# Refining a nanobody against a bacterial glutaredoxin

A methionine lies on the face of a helix in the glutaredoxin of Sanguibacter gelidistatuariae, offering a flexible, oily side chain beside an aspartate and a lysine. This patch and the neighbouring strand form the site for a 124-residue nanobody. All structures and binding effects described here come from computational prediction, with no experiment behind them.

Target sequence: MVGTSAQTNRGDHVTTPTAPALTVTVVTANACHHCHDAIDVLMKNALSYQIDVREVPSSCAEGRELIATHRPPMSPLVLINGEYFSSGRLPRKKLRDYLNAHATPVVVDSDLTPQAARHHG

Starting nanobody: QVQLVESGGGLVQPGGSLRLSCAASGFTFRLSLMGWFRQDPGKEREFVAALFPSGDDAAYADSVKGRFTISRDNAKNTLYLQMNNPKPEDTAVYYCARLRVSGGKLTRENVDYWGQGTQVTVSS

Residues are numbered sequentially along each chain, without an antibody numbering scheme.

The methionine is target Met43, initially surrounded by binder Leu33, Phe52, Pro53 and Val101. In CDR1, binder Leu31 rests against target Thr28, His36 and Glu55. In CDR2, binder Ser54 hydrogen-bonds to target Asp40, and binder Asp57 forms a salt bridge with target Lys44. In CDR3, binder Val101 pairs its backbone with target Val53, while binder Ser102 hydrogen-bonds to target Asp52.

Each variant is built on the current lead, the best design so far, and compared with it. Mutations always refer to the binder.

## S54Y and T107A

Together, S54Y in CDR2 and T107A in CDR3 are predicted to impair binding severely. Binder Ser54 loses its place beside target Asp40 and Thr107 its slight contact with target Leu112, since the variant has no reliable pose. A tyrosine may be too bulky for the serine's niche, but the mutations are not tested separately. The starting design remains the lead.

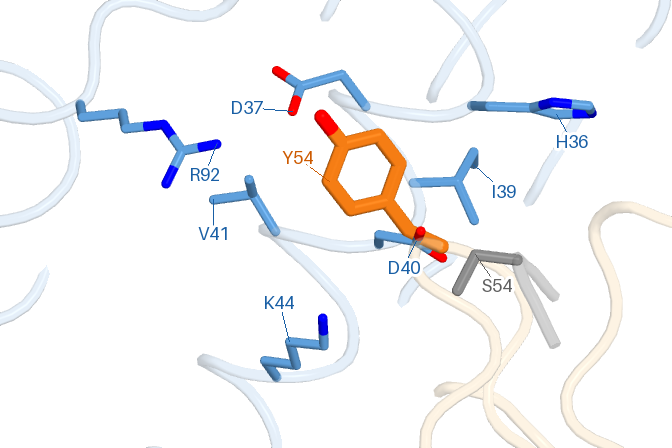
S54Y laid onto the earlier pose near target Asp40 and Lys44, with the old side chain gray, the new one orange and target residues blue. The close-ups each come from a single predicted structure, whose polar contacts are dashed; the description keeps to bonds found in a majority of the models.

## D56S

D56S in CDR2 leaves predicted binding about the same. The binder's aspartate only grazes target His119, and the serine only grazes target Asp40. The pose shifts, bringing binder Asp57 near the like-charged Asp40 and breaking the backbone bond between binder Val101 and target Val53. The mutation is not kept.

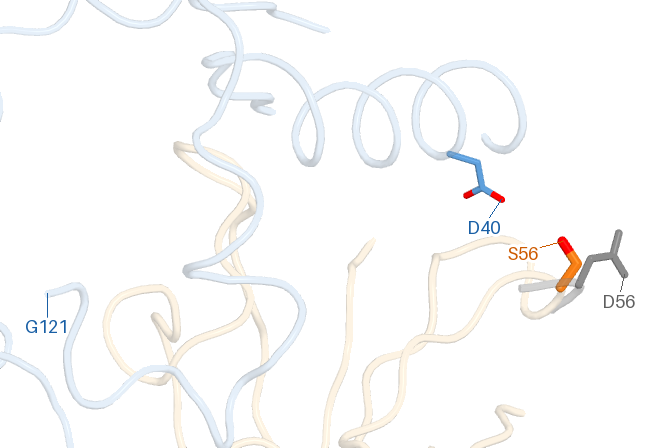
D56S with target Asp40 and Gly121.

## R30M and D57E

With R30M in CDR1 and D57E in CDR2, the modelled interface improves. Binder Arg30 merely brushes target Ala29, Asn30 and His36, whereas Met30 lies against His36 and hydrogen-bonds to it through its backbone. Binder Glu57 still touches target Lys44, though without the salt bridge.

Lys44 instead gains a salt bridge from binder Asp56 and a hydrogen bond from Ser54. These gains may outweigh Asp56 approaching target Asp40 and binder Leu31 leaving target Thr28. Neither mutation can be credited alone, and both enter the current lead.

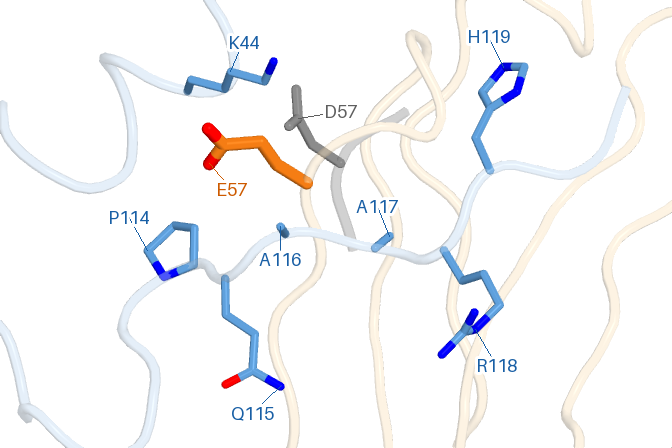
D57E with target Lys44 and the stretch from Pro114 to His119.

## L31Y

The CDR1 mutation L31Y is predicted to improve binding. In the current lead, binder Leu31 contacts only target His36. Tyrosine spreads across target Thr28, Cys35, His36, Ile39 and Glu55, and hydrogen-bonds to the backbone of Ala29. Binder Glu57 also picks up target Pro114.

The ring appears to fill a hollow that leucine leaves partly empty, while the hydroxyl finds a polar partner. Tyr31 is carried forward.

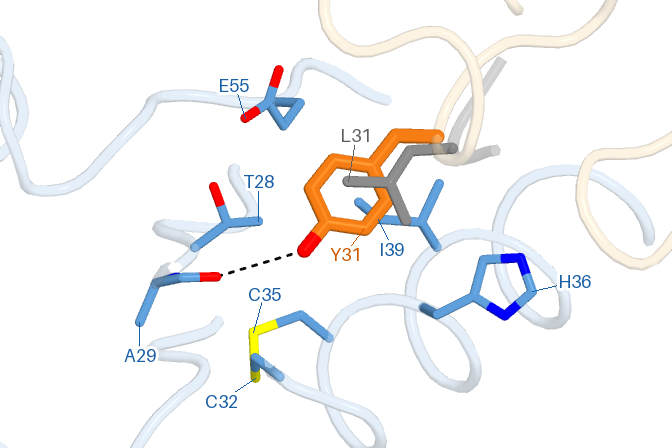
L31Y among target Thr28, Ala29, Cys35, His36, Ile39 and Glu55.

## D56R and S102G

The variant combining D56R in CDR2 with S102G in CDR3 is predicted to bind worse. Binder Asp56 has a salt bridge to target Lys44 and a backbone bond to Ala117, whereas arginine makes no stable contact. Glycine cannot reproduce binder Ser102's hydrogen bond to target Asp52 and only skims Ile51.

Binder Tyr31 and Pro53 also lose hydrogen bonds, and Phe52 leaves target Leu47. Removing the nearby like charge to target Asp40 seemingly does not repay these losses. Both mutations are discarded.

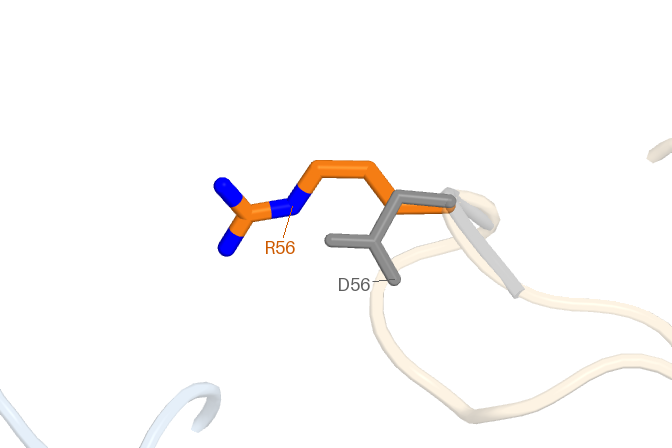
D56R with the old binder laid onto the new pose, and no target residue close enough to draw.

## Y31W

The modelled interface deteriorates sharply with Y31W. Tryptophan touches the same target residues as binder Tyr31, but the hydrogen bond to the backbone of target Ala29 disappears. This single change suggests that the hollow needs tyrosine's particular shape and hydroxyl, which a larger ring system cannot replace. Tyr31 stays.

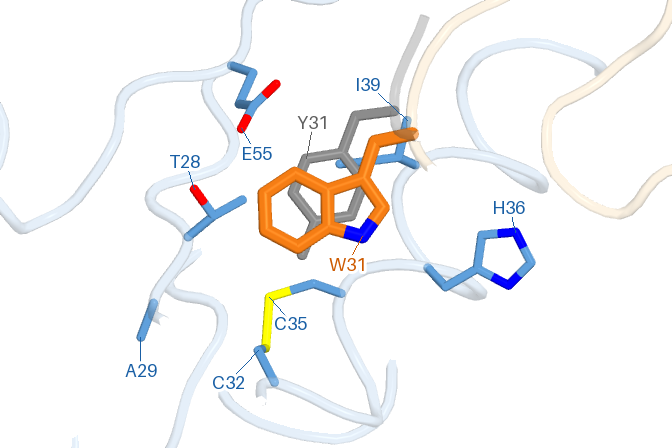
Y31W beside target Ala29, Cys35, His36 and Ile39.

## S32Q

S32Q in CDR1 makes no appreciable difference to predicted binding. Binder Ser32 has no lasting contact, and the longer glutamine just reaches target Glu55. The backbone bond from binder Val101 to target Val53 is lost, again without an evident net cost. The current lead is unchanged.

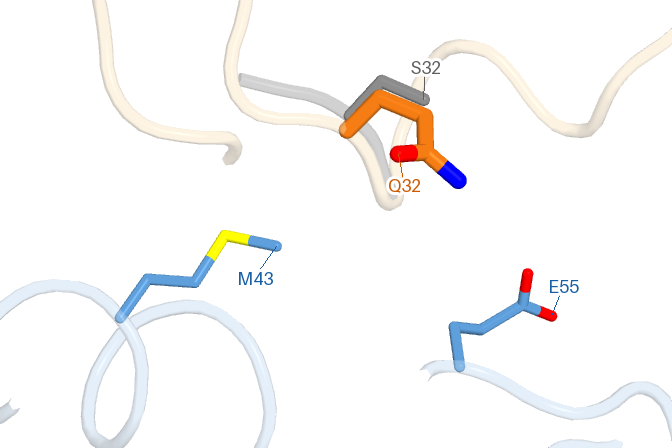
S32Q near target Met43 and Glu55.

## K105L and L106F

Pairing K105L with L106F in CDR3 is predicted to improve binding. Binder Lys105 has no consistent partner, but leucine settles against target Leu47. Binder Phe106 retains its predecessor's contact with Leu47 and extends to target Leu112.

The pose shifts, costing binder Phe52 its contact with target Pro114 and binder Gly104 its backbone bond to target Ala46. Covering the target's leucines with nonpolar side chains plausibly more than compensates. The pair joins the current lead, with individual contributions unresolved.

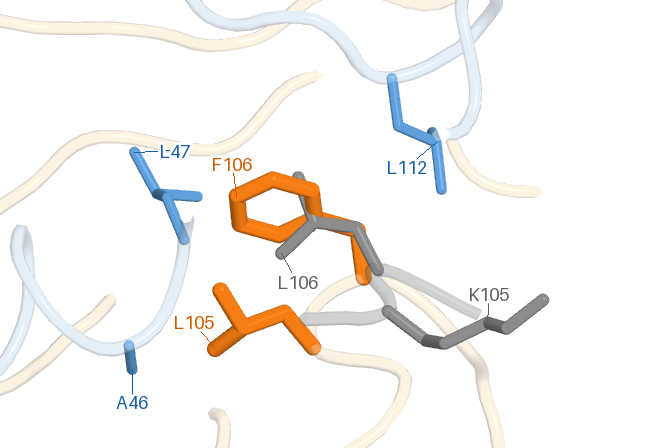
K105L and L106F with target Ala46, Leu47 and Leu112.

## L33I and G55L

L33I in CDR1 with G55L in CDR2 gives a variant predicted to bind far worse. Binder Leu33 only lightly touches target Met43, and Gly55 has no stable contact. Ile33 now meets target Asp40 and Met43, while Leu55 meets Asp40 and Val41 and bonds to Asp40 through its backbone.

These contacts belong to a different pose, so they cannot be read as additions to the old interface. Neither mutation is retained.

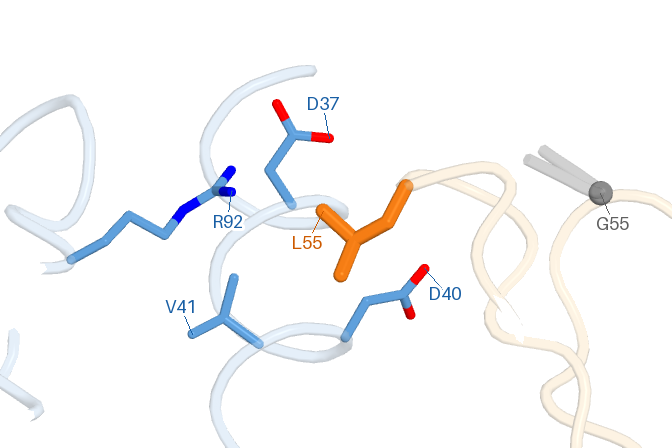
G55L near target Asp37, Asp40 and Val41, with the old binder laid onto the new pose.

## P53Y and L105I

A large loss in predicted binding follows P53Y in CDR2 and L105I in CDR3. Binder Pro53 sits against target Asp40 and Met43, with a backbone bond to His36. Tyrosine instead lies along His36, Ile39 and Asp40, bonding to Asp40 and Glu55. Binder residue 105 moves from target Leu47 to Met43.

In the shifted pose, binder Leu33 and Val101 gain contacts, but Met30 loses target His36 and Tyr31 loses target Thr28. The bulkier residue 53 may displace CDR1, although the isoleucine could contribute too. The current lead stands.

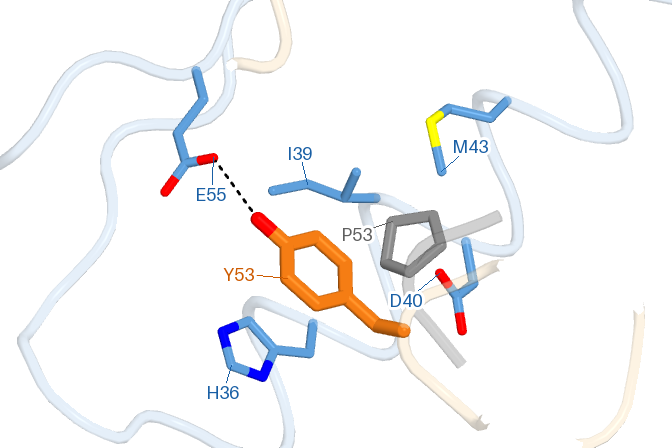
P53Y with target His36, Ile39, Asp40, Met43 and Glu55.

## Y31W and S102P

Combined with S102P, Y31W is predicted to impair binding greatly. Binder Trp31 again keeps the packing but lacks the bond to target Ala29. Binder Pro102 gives up serine's bond to target Asp52 and only brushes Ala46 and Leu47. The pose shifts, and binder Val101 unpairs from target Val53. Because Y31W alone is so damaging in the model, proline's share is unclear. Both are dropped.

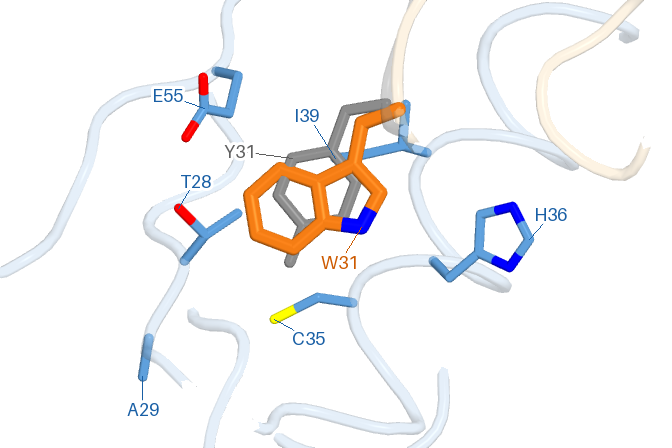
Y31W near target Ala29, Cys35 and His36, with the old binder laid onto the new pose.

## Y31K and S102F

With Y31K and S102F, the modelled interface deteriorates drastically. No dependable pose emerges, so new contacts cannot be assigned. Lysine removes the binder's ring beside target His36, and phenylalanine removes the hydroxyl that serves target Asp52. Either loss could matter, and the variant is set aside.

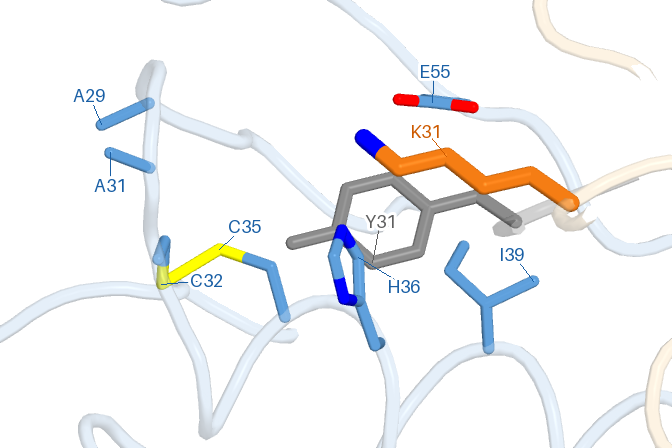
Y31K with target Ala29, Cys35, His36, Ile39 and Glu55.

## A58G and F106Y

Predicted binding holds roughly steady with A58G in CDR2 and F106Y in CDR3. Unlike binder Ala58, which has no stable contact, Gly58 forms a backbone bond with target Gln115, and binder Lys65 also reaches that residue. Binder Tyr106 covers target Leu47 and Leu112 as phenylalanine does, suggesting that either ring fits. The additions bring no clear benefit and are not adopted.

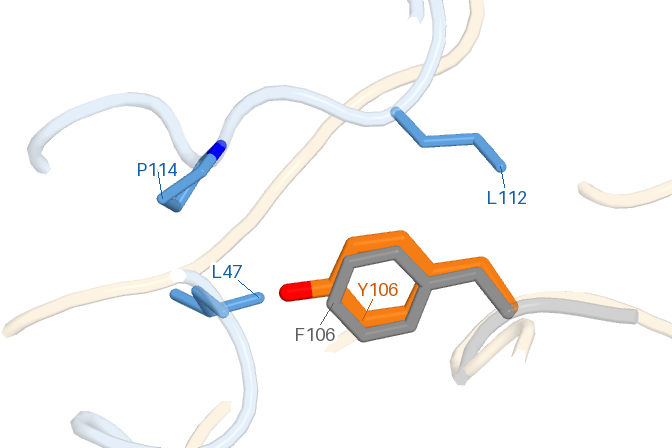
F106Y with target Leu47, Leu112 and Pro114.

## G55N

On its own, G55N is predicted to make binding much worse. Neither glycine nor asparagine holds a target contact here, yet the pose shifts. Binder Met30 loses its backbone bond to target His36, and Pro53 and Ser54 lose interactions with target Asp40, while binder Gly103 gains a backbone bond to target Ile51.

Glycine may permit a loop shape that positions its neighbours, an inference consistent with the altered pose of the G55L variant. Gly55 stays.

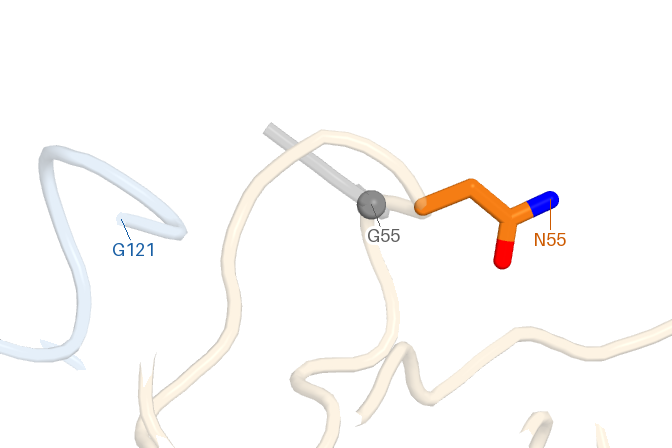
G55N with target Gly121.

## T28I

The modelled interface is essentially unaffected by T28I in CDR1. Binder Thr28 skims target Glu55, and isoleucine adds only a faint touch on target Asn30. Extra nonpolar surface seems to find little to cover at this polar edge, and the mutation is left out.

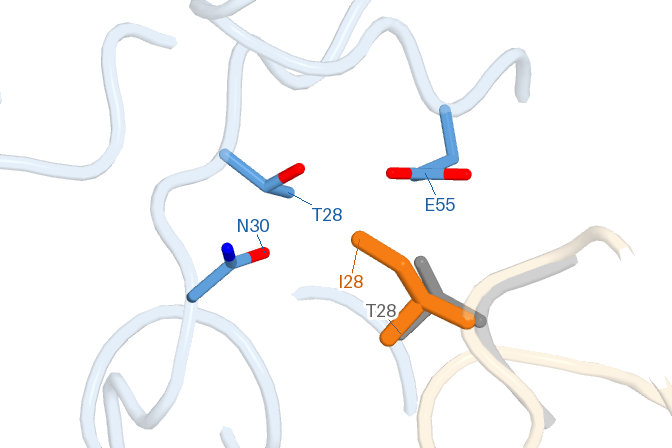
T28I near target Thr28, Asn30 and Glu55.

## E57D and F106I

The variant carrying E57D and F106I is predicted to bind far worse. Binder Asp57 regains a salt bridge with target Lys44, but Ile106 loses the ring's hold on target Leu47 and Leu112. As the pose shifts, binder Ser54 loses its bond to Lys44 and Val101 gains contact with target Ala46. Lost hydrophobic cover is a plausible cause, though it is not isolated. Neither mutation is kept.

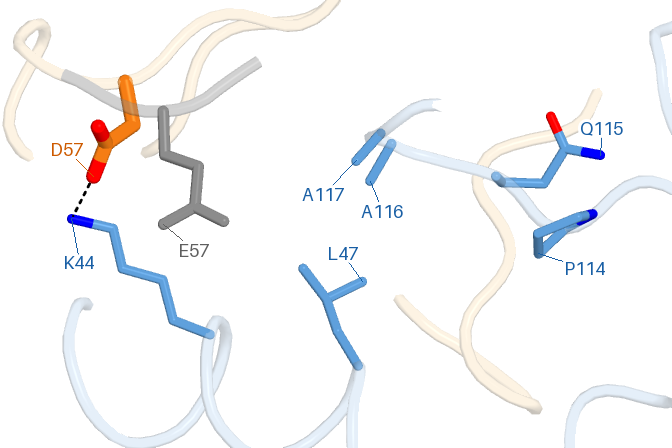
E57D with target Lys44, Leu47 and Pro114 to Ala117.

## The resulting design

The best design carries R30M, L31Y, D57E, K105L and L106F. It has a confidently modelled interface and is predicted to bind far better than the starting nanobody.

Final nanobody: QVQLVESGGGLVQPGGSLRLSCAASGFTFMYSLMGWFRQDPGKEREFVAALFPSGDEAAYADSVKGRFTISRDNAKNTLYLQMNNPKPEDTAVYYCARLRVSGGLFTRENVDYWGQGTQVTVSS

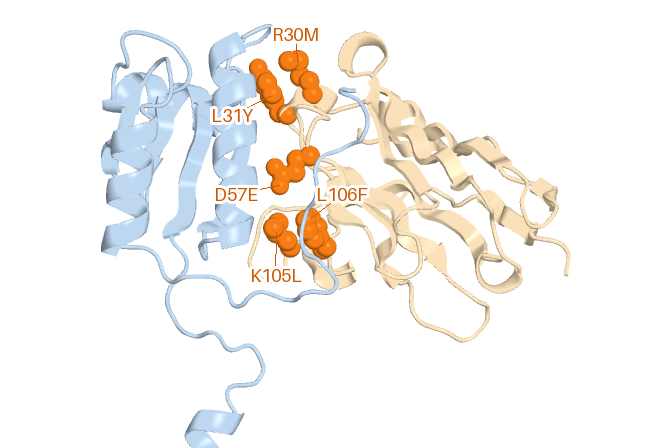
The whole final complex, with the target pale blue, the binder pale orange and the side chains that differ from the start as orange spheres.

## What this target wants from a binder

The predictions favor tyrosine at binder position 31, filling the hollow by target Cys35, His36 and Ile39 and bonding to the backbone of Ala29. Beside it, binder Met30 adds cover for His36. Binder Phe52, Pro53 and Val101 provide nonpolar contact around target Met43, while leucine at 105 and an aromatic ring at 106 suit the patch formed by target Leu47 and Leu112.

For the charged residues, the favored design uses small hydroxyl side chains: binder Ser54 serves target Asp40 and Lys44, and binder Ser102 serves target Asp52. Acidic binder residues 56 and 57 flank Lys44. Changes at 54 and 102 occur only alongside other mutations, so the case for those serines is less direct.

The clearest things to avoid, according to the predictions, are tryptophan at binder position 31 and replacing Gly55. Bulky residues at 53 or 54 and isoleucine at 106 also warrant caution. Added contacts bring little at the rim, and repeatedly accompany worse predicted binding when they come at the expense of the established ones.